Nanobody mutations against an archaeal MoaD family protein

The target is a MoaD family protein from an unclassified member of Candidatus Bathyarchaeota, and the sequence used may be a single domain of it. The site takes in strand residues, neighboring loops and short stretches of helix, with both polar and hydrophobic side chains.

Target sequence: MGEKDTLRVKVRYFTTLRELAGRAEEELVIKEGSTLADLIEEVASKYGKEAREYLYHRGKLERAYQAVYFLINGKNSKVLSGLKTRLRDGDVVAIIPPIGGGELEHGASSSPGKTAL

Starting nanobody: QVKLEESGGGLVQAGGSLRLSCAASGRTSSLIAVGWFRQTPGKERELVAAINFIPDNKHYADSVKGRFTISRDNAKSTVYLQMNSLKPEDTAVYYCAAETWDSAEVYWGPGTQVTVSS

Folding the sequences together gives this model.
Amino acid sequence: MGEKDTLRVKVRYFTTLRELAGRAEEELVIKEGSTLADLIEEVASKYGKEAREYLYHRGKLERAYQAVYFLINGKNSKVLSGLKTRLRDGDVVAIIPPIGGGELEHGASSSPGKTAL
Amino acid sequence: QVKLEESGGGLVQAGGSLRLSCAASGRTSSLIAVGWFRQTPGKERELVAAINFIPDNKHYADSVKGRFTISRDNAKSTVYLQMNSLKPEDTAVYYCAAETWDSAEVYWGPGTQVTVSS
């Protein structure tokens, strides 16, 4: 029961993170009171060194936050509370590279048989 | 839950111009990017141009830079591809495609034929 101690958040992955995670999206269970920064750490810990390097550009979350777009329910987290934005049960967090949504720009058409990756 | 429909294709002489439209319907507030792709028989579909809504920027394939311009009209939920100085090599079926923040699916239109005669 998520209300007391946990939240369920859907995370959407694009381009490099989609490849590293092996999936386009997933539901994560995190602690009540978790922030966007906490979610980023959860993803980085789950998918290993390359995901961490991507999300913590040059080892610093602040650099990744400036380089990668984090949408919370379609809103850019920079117009919310940034990395300190508290997440809610049922939130959808999209992690978008700085060149856009990724699949359109990185050749979704060049690999028509790659629907999952 | 987004549906796309292209229009504006047709036959045009080399050096001419066409404007393609990609009209989006359904949950259009979920859109984060729209792009134009093209495909000729026997070849892989290739990206021509894309417009991101967040961040608000544009991308063009090298082969069309300076000739094609992508733009959007948010009030009409429509993305345009202005194609100038058309060449026979631009002949293809043009598809629009969209990404959303709330689904893993890339949405595709049915395509529109562009034929550039010499």

All structures and effects on binding here come from computation, and none has been measured. Numbering runs sequentially along each chain, with no antibody scheme. Mutations are always in the binder, and each mutant is made from and compared with the working design, the best so far. That is initially the starting nanobody, which has no reliable modeled position on the target.

I32V/E99M/V106I yields a binder predicted to grip the target about as firmly as the working design. These mutations trim a CDR1 side chain, remove a CDR3 charge and enlarge a CDR3 valine. The placement stays uncertain, and the start is kept.

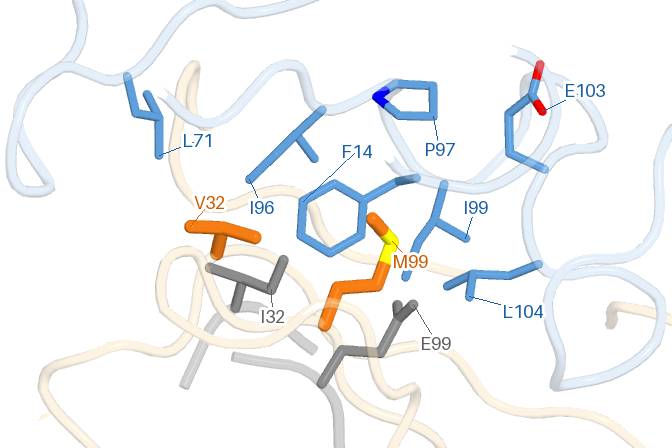
E99M and I32V with target Phe14, Ile96 and Pro97, showing old side chains in gray, new ones in orange and target residues in blue. The close-ups each come from a single predicted structure, whose polar contacts are dashed; only those that persist from model to model count as bonds in the text.

Predicted engagement of the target by the I54Q/D102K/S103A mutant wanes. CDR2 position 54 turns polar, while CDR3 has a charge reversed and a hydroxyl removed. Neither binder docks reliably, so contacts cannot explain the decline.

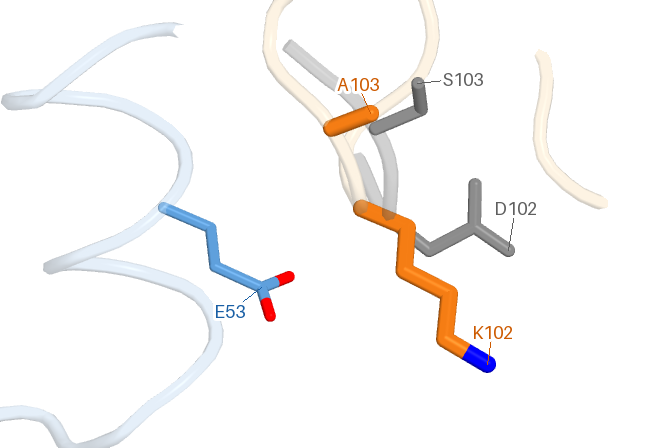
S103A and D102K with target Glu53, the old binder laid onto the new pose.

With N57M/S103T, the binder is expected to bind less tightly. A CDR2 amide becomes hydrophobic and a CDR3 serine gains a methyl group, again with no trustworthy interface to interpret.

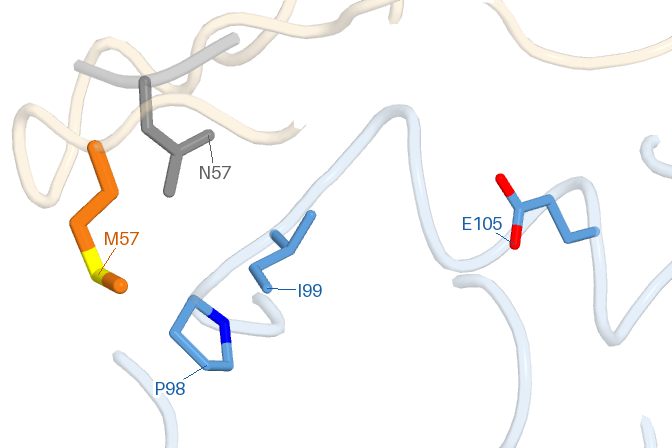
N57M with target Pro98, Ile99 and Glu105.

Modeling suggests that, upon A33I/A104P, the binder gains a great deal of affinity. A defined complex appears, with CDR1 Ile33 against target Ile99 and Leu117, and CDR3 Pro104 against target Glu25. Isoleucine offers more hydrophobic surface than alanine, and proline may stiffen the loop, though their contributions cannot be separated. This becomes the working design.

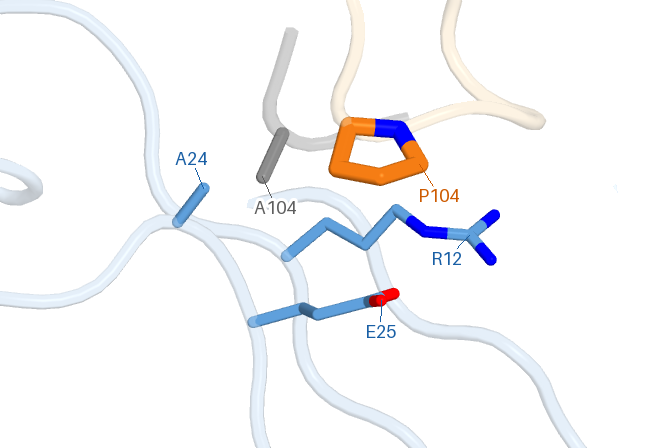
A104P with target Arg12, Ala24 and Glu25.

In the I32V/P55D/E99L mutant, the predicted bond with the target is stronger than in the working design. Binder position 99 trades a salt bridge to target Arg18 and contacts with target Leu117 for a hydrophobic seat between target Phe14 and Pro97. In CDR2, Asp55 adds a hydrogen bond to target Tyr69, which the proline only rested against. Binder Val32 keeps target Ile96 but lets go of Phe14. The binder also shifts, bringing its Ile33 and Leu47 onto target Leu104. All three mutations are carried forward.

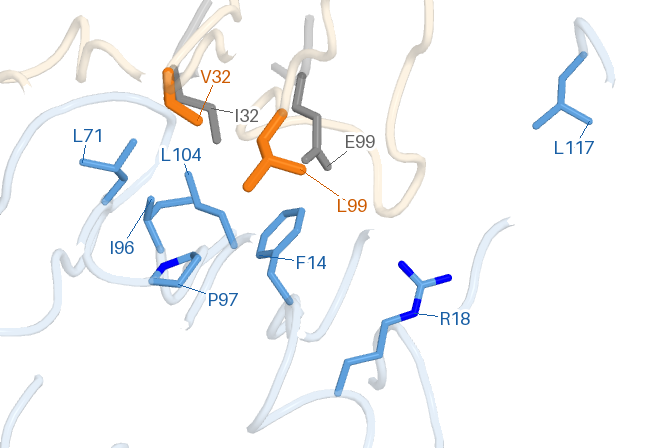
E99L and I32V with target Phe14, Arg18, Ile96 and Pro97.

T100F/W101Y/P104F yields a binder predicted to grip far less firmly. In CDR3, Trp101 spans target Leu71, Asn73, Gly74 and Val92 and makes a backbone hydrogen bond to Arg12, whereas tyrosine retains only Leu71. Binder Phe104 leans on target Arg18 but loses proline's backbone hydrogen bond to it and the contacts with target Ala24 and Glu25. Binder position 100 still only grazes target Phe14. The pose shifts, and the smaller ring at 101 or the missing proline could be responsible.

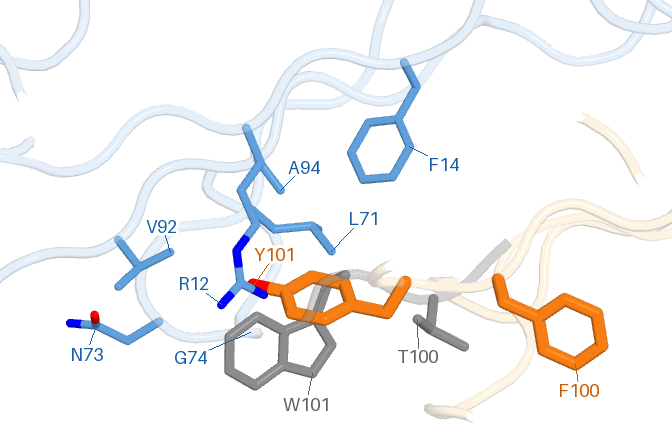
W101Y and T100F with target Phe14, Leu71, Gly74 and Val92.

Modeled engagement by the I54L/P104Q mutant weakens. In CDR2, Leu54 holds target Tyr69 and Leu71 but misses Asn76 and Ile96, both reached by isoleucine. Binder Gln104 keeps the backbone hydrogen bond to target Arg18 but loses target Glu25. Branching at 54 or rigidity at 104 may matter.

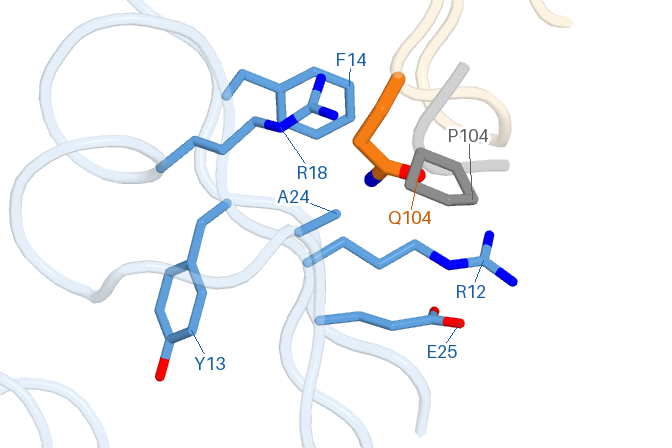
P104Q with target Arg18, Ala24 and Glu25.

With H59N/L99T/W101F, the binder appears in the model to bind much less tightly. Binder Phe101 keeps target Leu71 and Gly74 but loses Asn73 and Val92, and binder Thr99 exchanges target Pro97 for Leu117. CDR2 Asn59 adds target Leu104 to the histidine's contacts. The pose moves, and reduced hydrophobic bulk in CDR3 is a plausible cause of the loss.

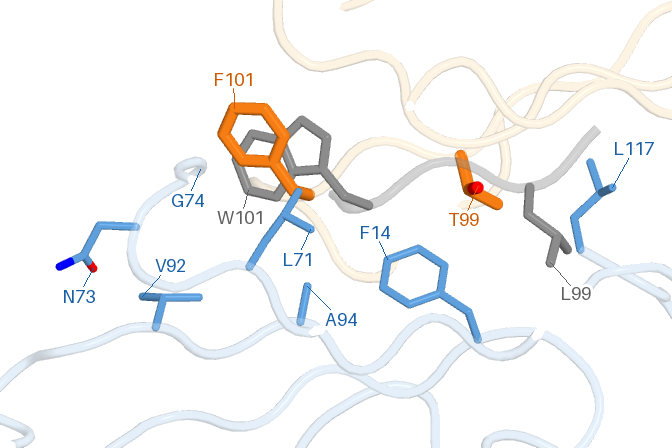
W101F and L99T with target Phe14, Leu71, Val92 and Leu117.

Modeling suggests that, upon D55E/D102L/S103L, the binder roughly retains its affinity. The longer Glu55 keeps the hydrogen bond to target Tyr69 and adds a salt bridge to target Lys78, while the CDR3 leucines find nothing new. As the binder shifts, its Asn52 and Asn57 leave target Ile99, perhaps offsetting the gain. The working design stays.

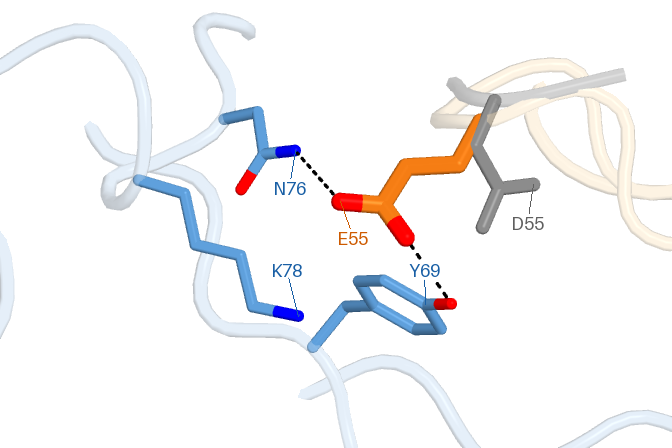
D55E with target Tyr69, Asn76 and Lys78.

In the V106F mutant, the computed bond with the target is stronger. The CDR3 valine has no consistent partner, but phenylalanine reaches helical Gly107 and Ala108 of the target, whose small size probably lets a ring lie close. Binder Glu105 also gains a salt bridge to target Arg18. The improvement comes despite lost backbone hydrogen bonds to target Arg12, and Phe106 is adopted.

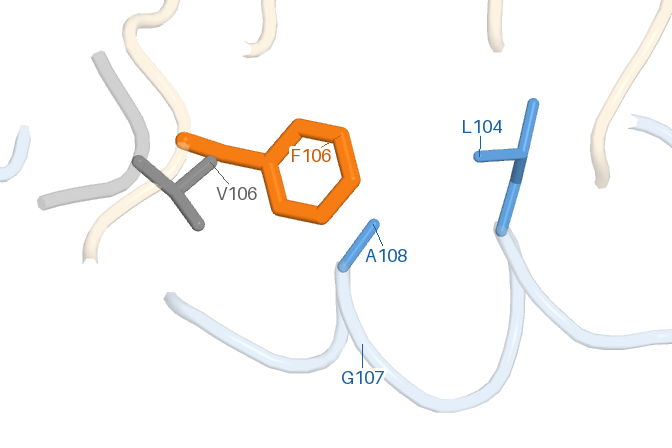
V106F with target Leu104, Gly107 and Ala108.

V32W/N57M/P104Y yields a binder with a far weaker predicted grip. It no longer settles in a reliable position. In the working design, Val32 meets target Ile96, Asn57 meets target Ile99, and Pro104 sits by target Arg18 and Ala24. Large rings at 32 and 104 may not fit there.

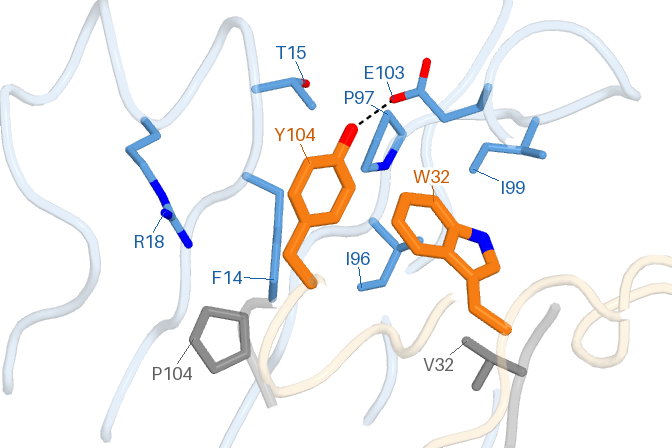
P104Y and V32W with target Phe14, Arg18 and Ile96.

Predicted engagement by the N52A/F53L/D102E mutant intensifies. CDR2 Ala52 gives up a hydrogen bond to target Tyr69 yet stays against that ring and target Ile99, suggesting that a small nonpolar group suffices. Binder Leu53 and Glu102 make little or no contact, like their predecessors. Elsewhere, binder Trp101 gains target Ala94 and binder Ile54 loses target Ile96. The contacts single out no cause, and all three mutations enter the working design.

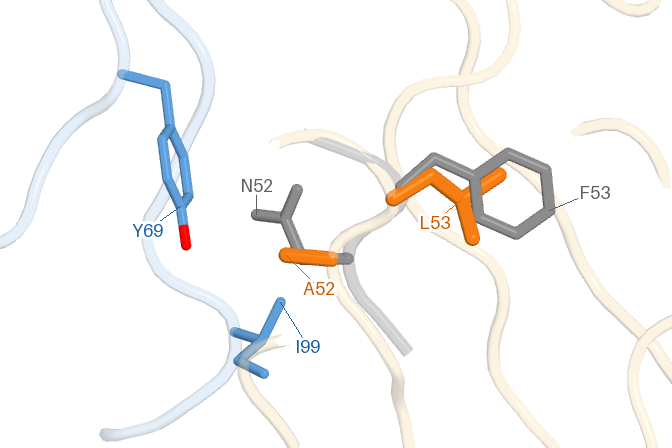
N52A and F53L with target Tyr69 and Ile99.

With A52N/K58T/L99E, the binder is expected to bind far less tightly. No dependable complex forms. Binder Lys58 only brushes target Ile99, so a charge replacing the leucine beside target Phe14 and Pro97 is a likelier culprit. However, an earlier design docks with both Asn52 and Glu99, so context must matter.

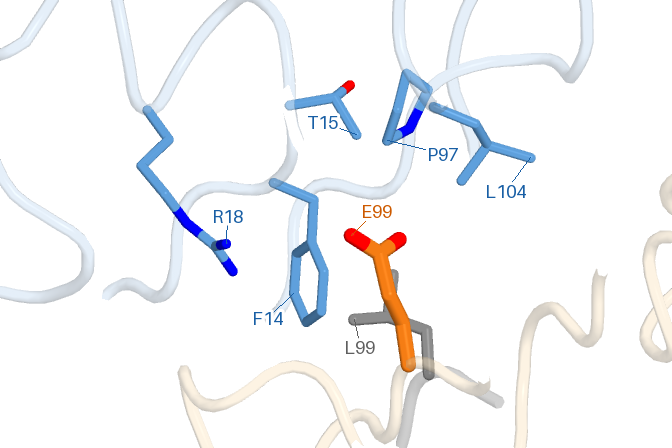
L99E with target Phe14, Arg18 and Pro97.

Modeling suggests that, upon H59Y, affinity stays about the same. Either ring at this CDR2 position lies against target Ile99 and Gly100, and tyrosine finds no further partner. Histidine is kept.

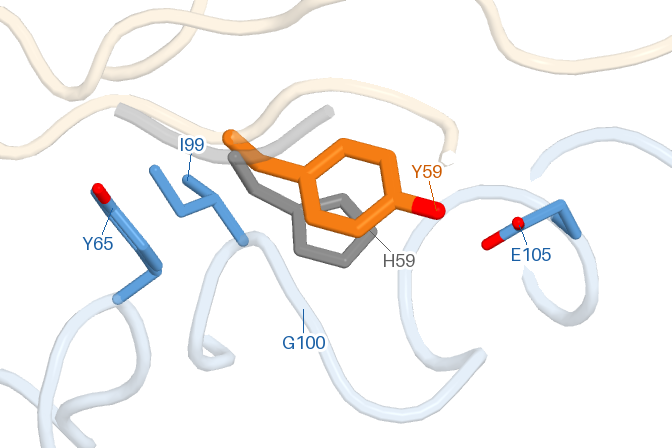
H59Y with target Ile99 and Gly100.

In the A52T/S103Q/F106E mutant, the predicted bond is much weaker. Binder Glu106 abandons target Leu104, Gly107 and Ala108, and only skims Thr15, Thr115 and Leu117. A carboxylate probably suits that nonpolar helix face poorly. Binder Thr52 also loses target Ile99, while binder position 103 remains peripheral.

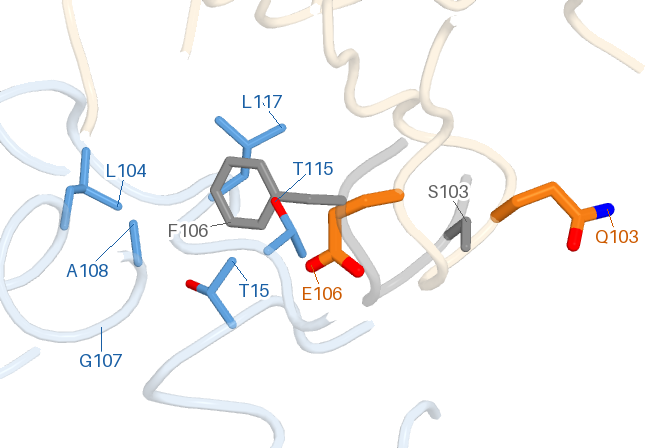
F106E and S103Q with target Leu104, Gly107 and Ala108.

I33L/I54K/N57Q yields a binder computed to grip far less firmly. Its placement becomes unreliable. The mutations reshape Ile33, which meets target Ile96, Ile99 and Leu104, put a charge where Ile54 meets target Tyr69 and Leu71, and lengthen Asn57 beside target Ile99. Any of these could disturb a largely hydrophobic fit.

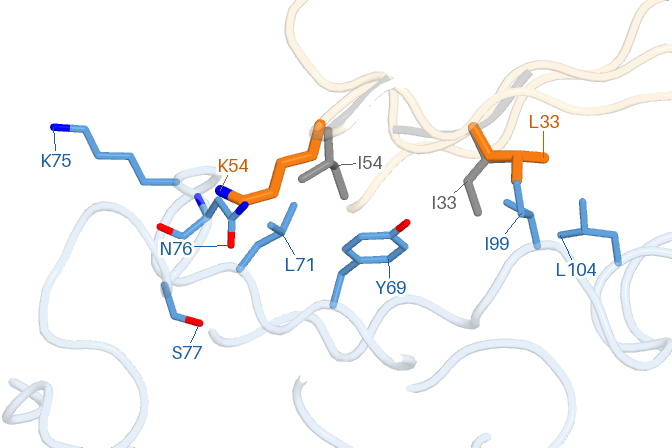
I54K and I33L with target Tyr69, Leu71 and Ile99, the mutant laid onto the earlier design's pose.

Predicted engagement by the L99N mutant falls sharply. Asparagine is close to leucine in size, but it leaves target Phe14 and Pro97 and makes only glancing contact with target Ile96 and Leu104. The binder's Ile33, Ile54 and Asn57 lose contacts too. This lone mutation suggests that nonpolar character at 99 supports the wider interface.

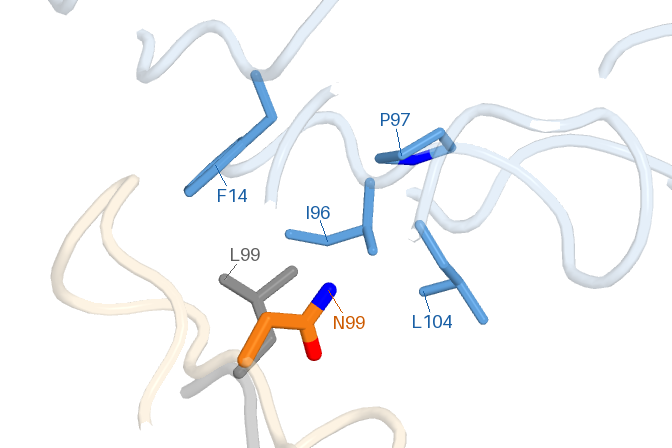
L99N with target Phe14, Ile96, Pro97 and Leu104.

The best design overall carries I32V/A33I/N52A/F53L/P55D/E99L/D102E/A104P/V106F. It has a confidently modeled interface and is predicted to bind far better than the start.

Final nanobody: QVKLEESGGGLVQAGGSLRLSCAASGRTSSLVIVGWFRQTPGKERELVAAIALIDDNKHYADSVKGRFTISRDNAKSTVYLQMNSLKPEDTAVYYCAALTWESPEFYWGPGTQVTVSS

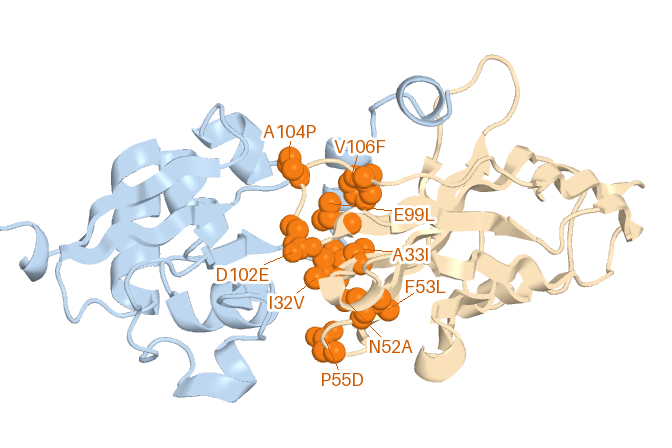
The whole final complex, with the target in pale blue, the binder in pale orange and side chains that differ from the start as orange spheres.

For this target, the predictions favor broad hydrophobic coverage with a polar rim. The clearest evidence, from single mutations, is for binder Leu99 against target Phe14 and Pro97, and binder Phe106 against the target helix at Leu104, Gly107 and Ala108. Binder Phe37, Leu47 and Trp108, all in the framework, also meet that helix.

Combined mutations support binder Ile33 among target Ile96, Ile99 and Leu104, binder Ile54 over target Tyr69 and Leu71, and the broad ring of binder Trp101 across target Leu71, Gly74, Val92 and Ala94. Compact side chains suit binder positions 32 and 52, and proline suits 104. At the rim, an acid at binder 55 hydrogen bonds to target Tyr69, and binder Glu105 pairs with target Arg18.

The predictions disfavor polar or charged residues at binder 99 and, less certainly, at 54 and 106, as well as smaller rings at 101 and bulky ones at 32 or 104. Binder positions 59, 102 and 103 tolerate some substitutions with little predicted change.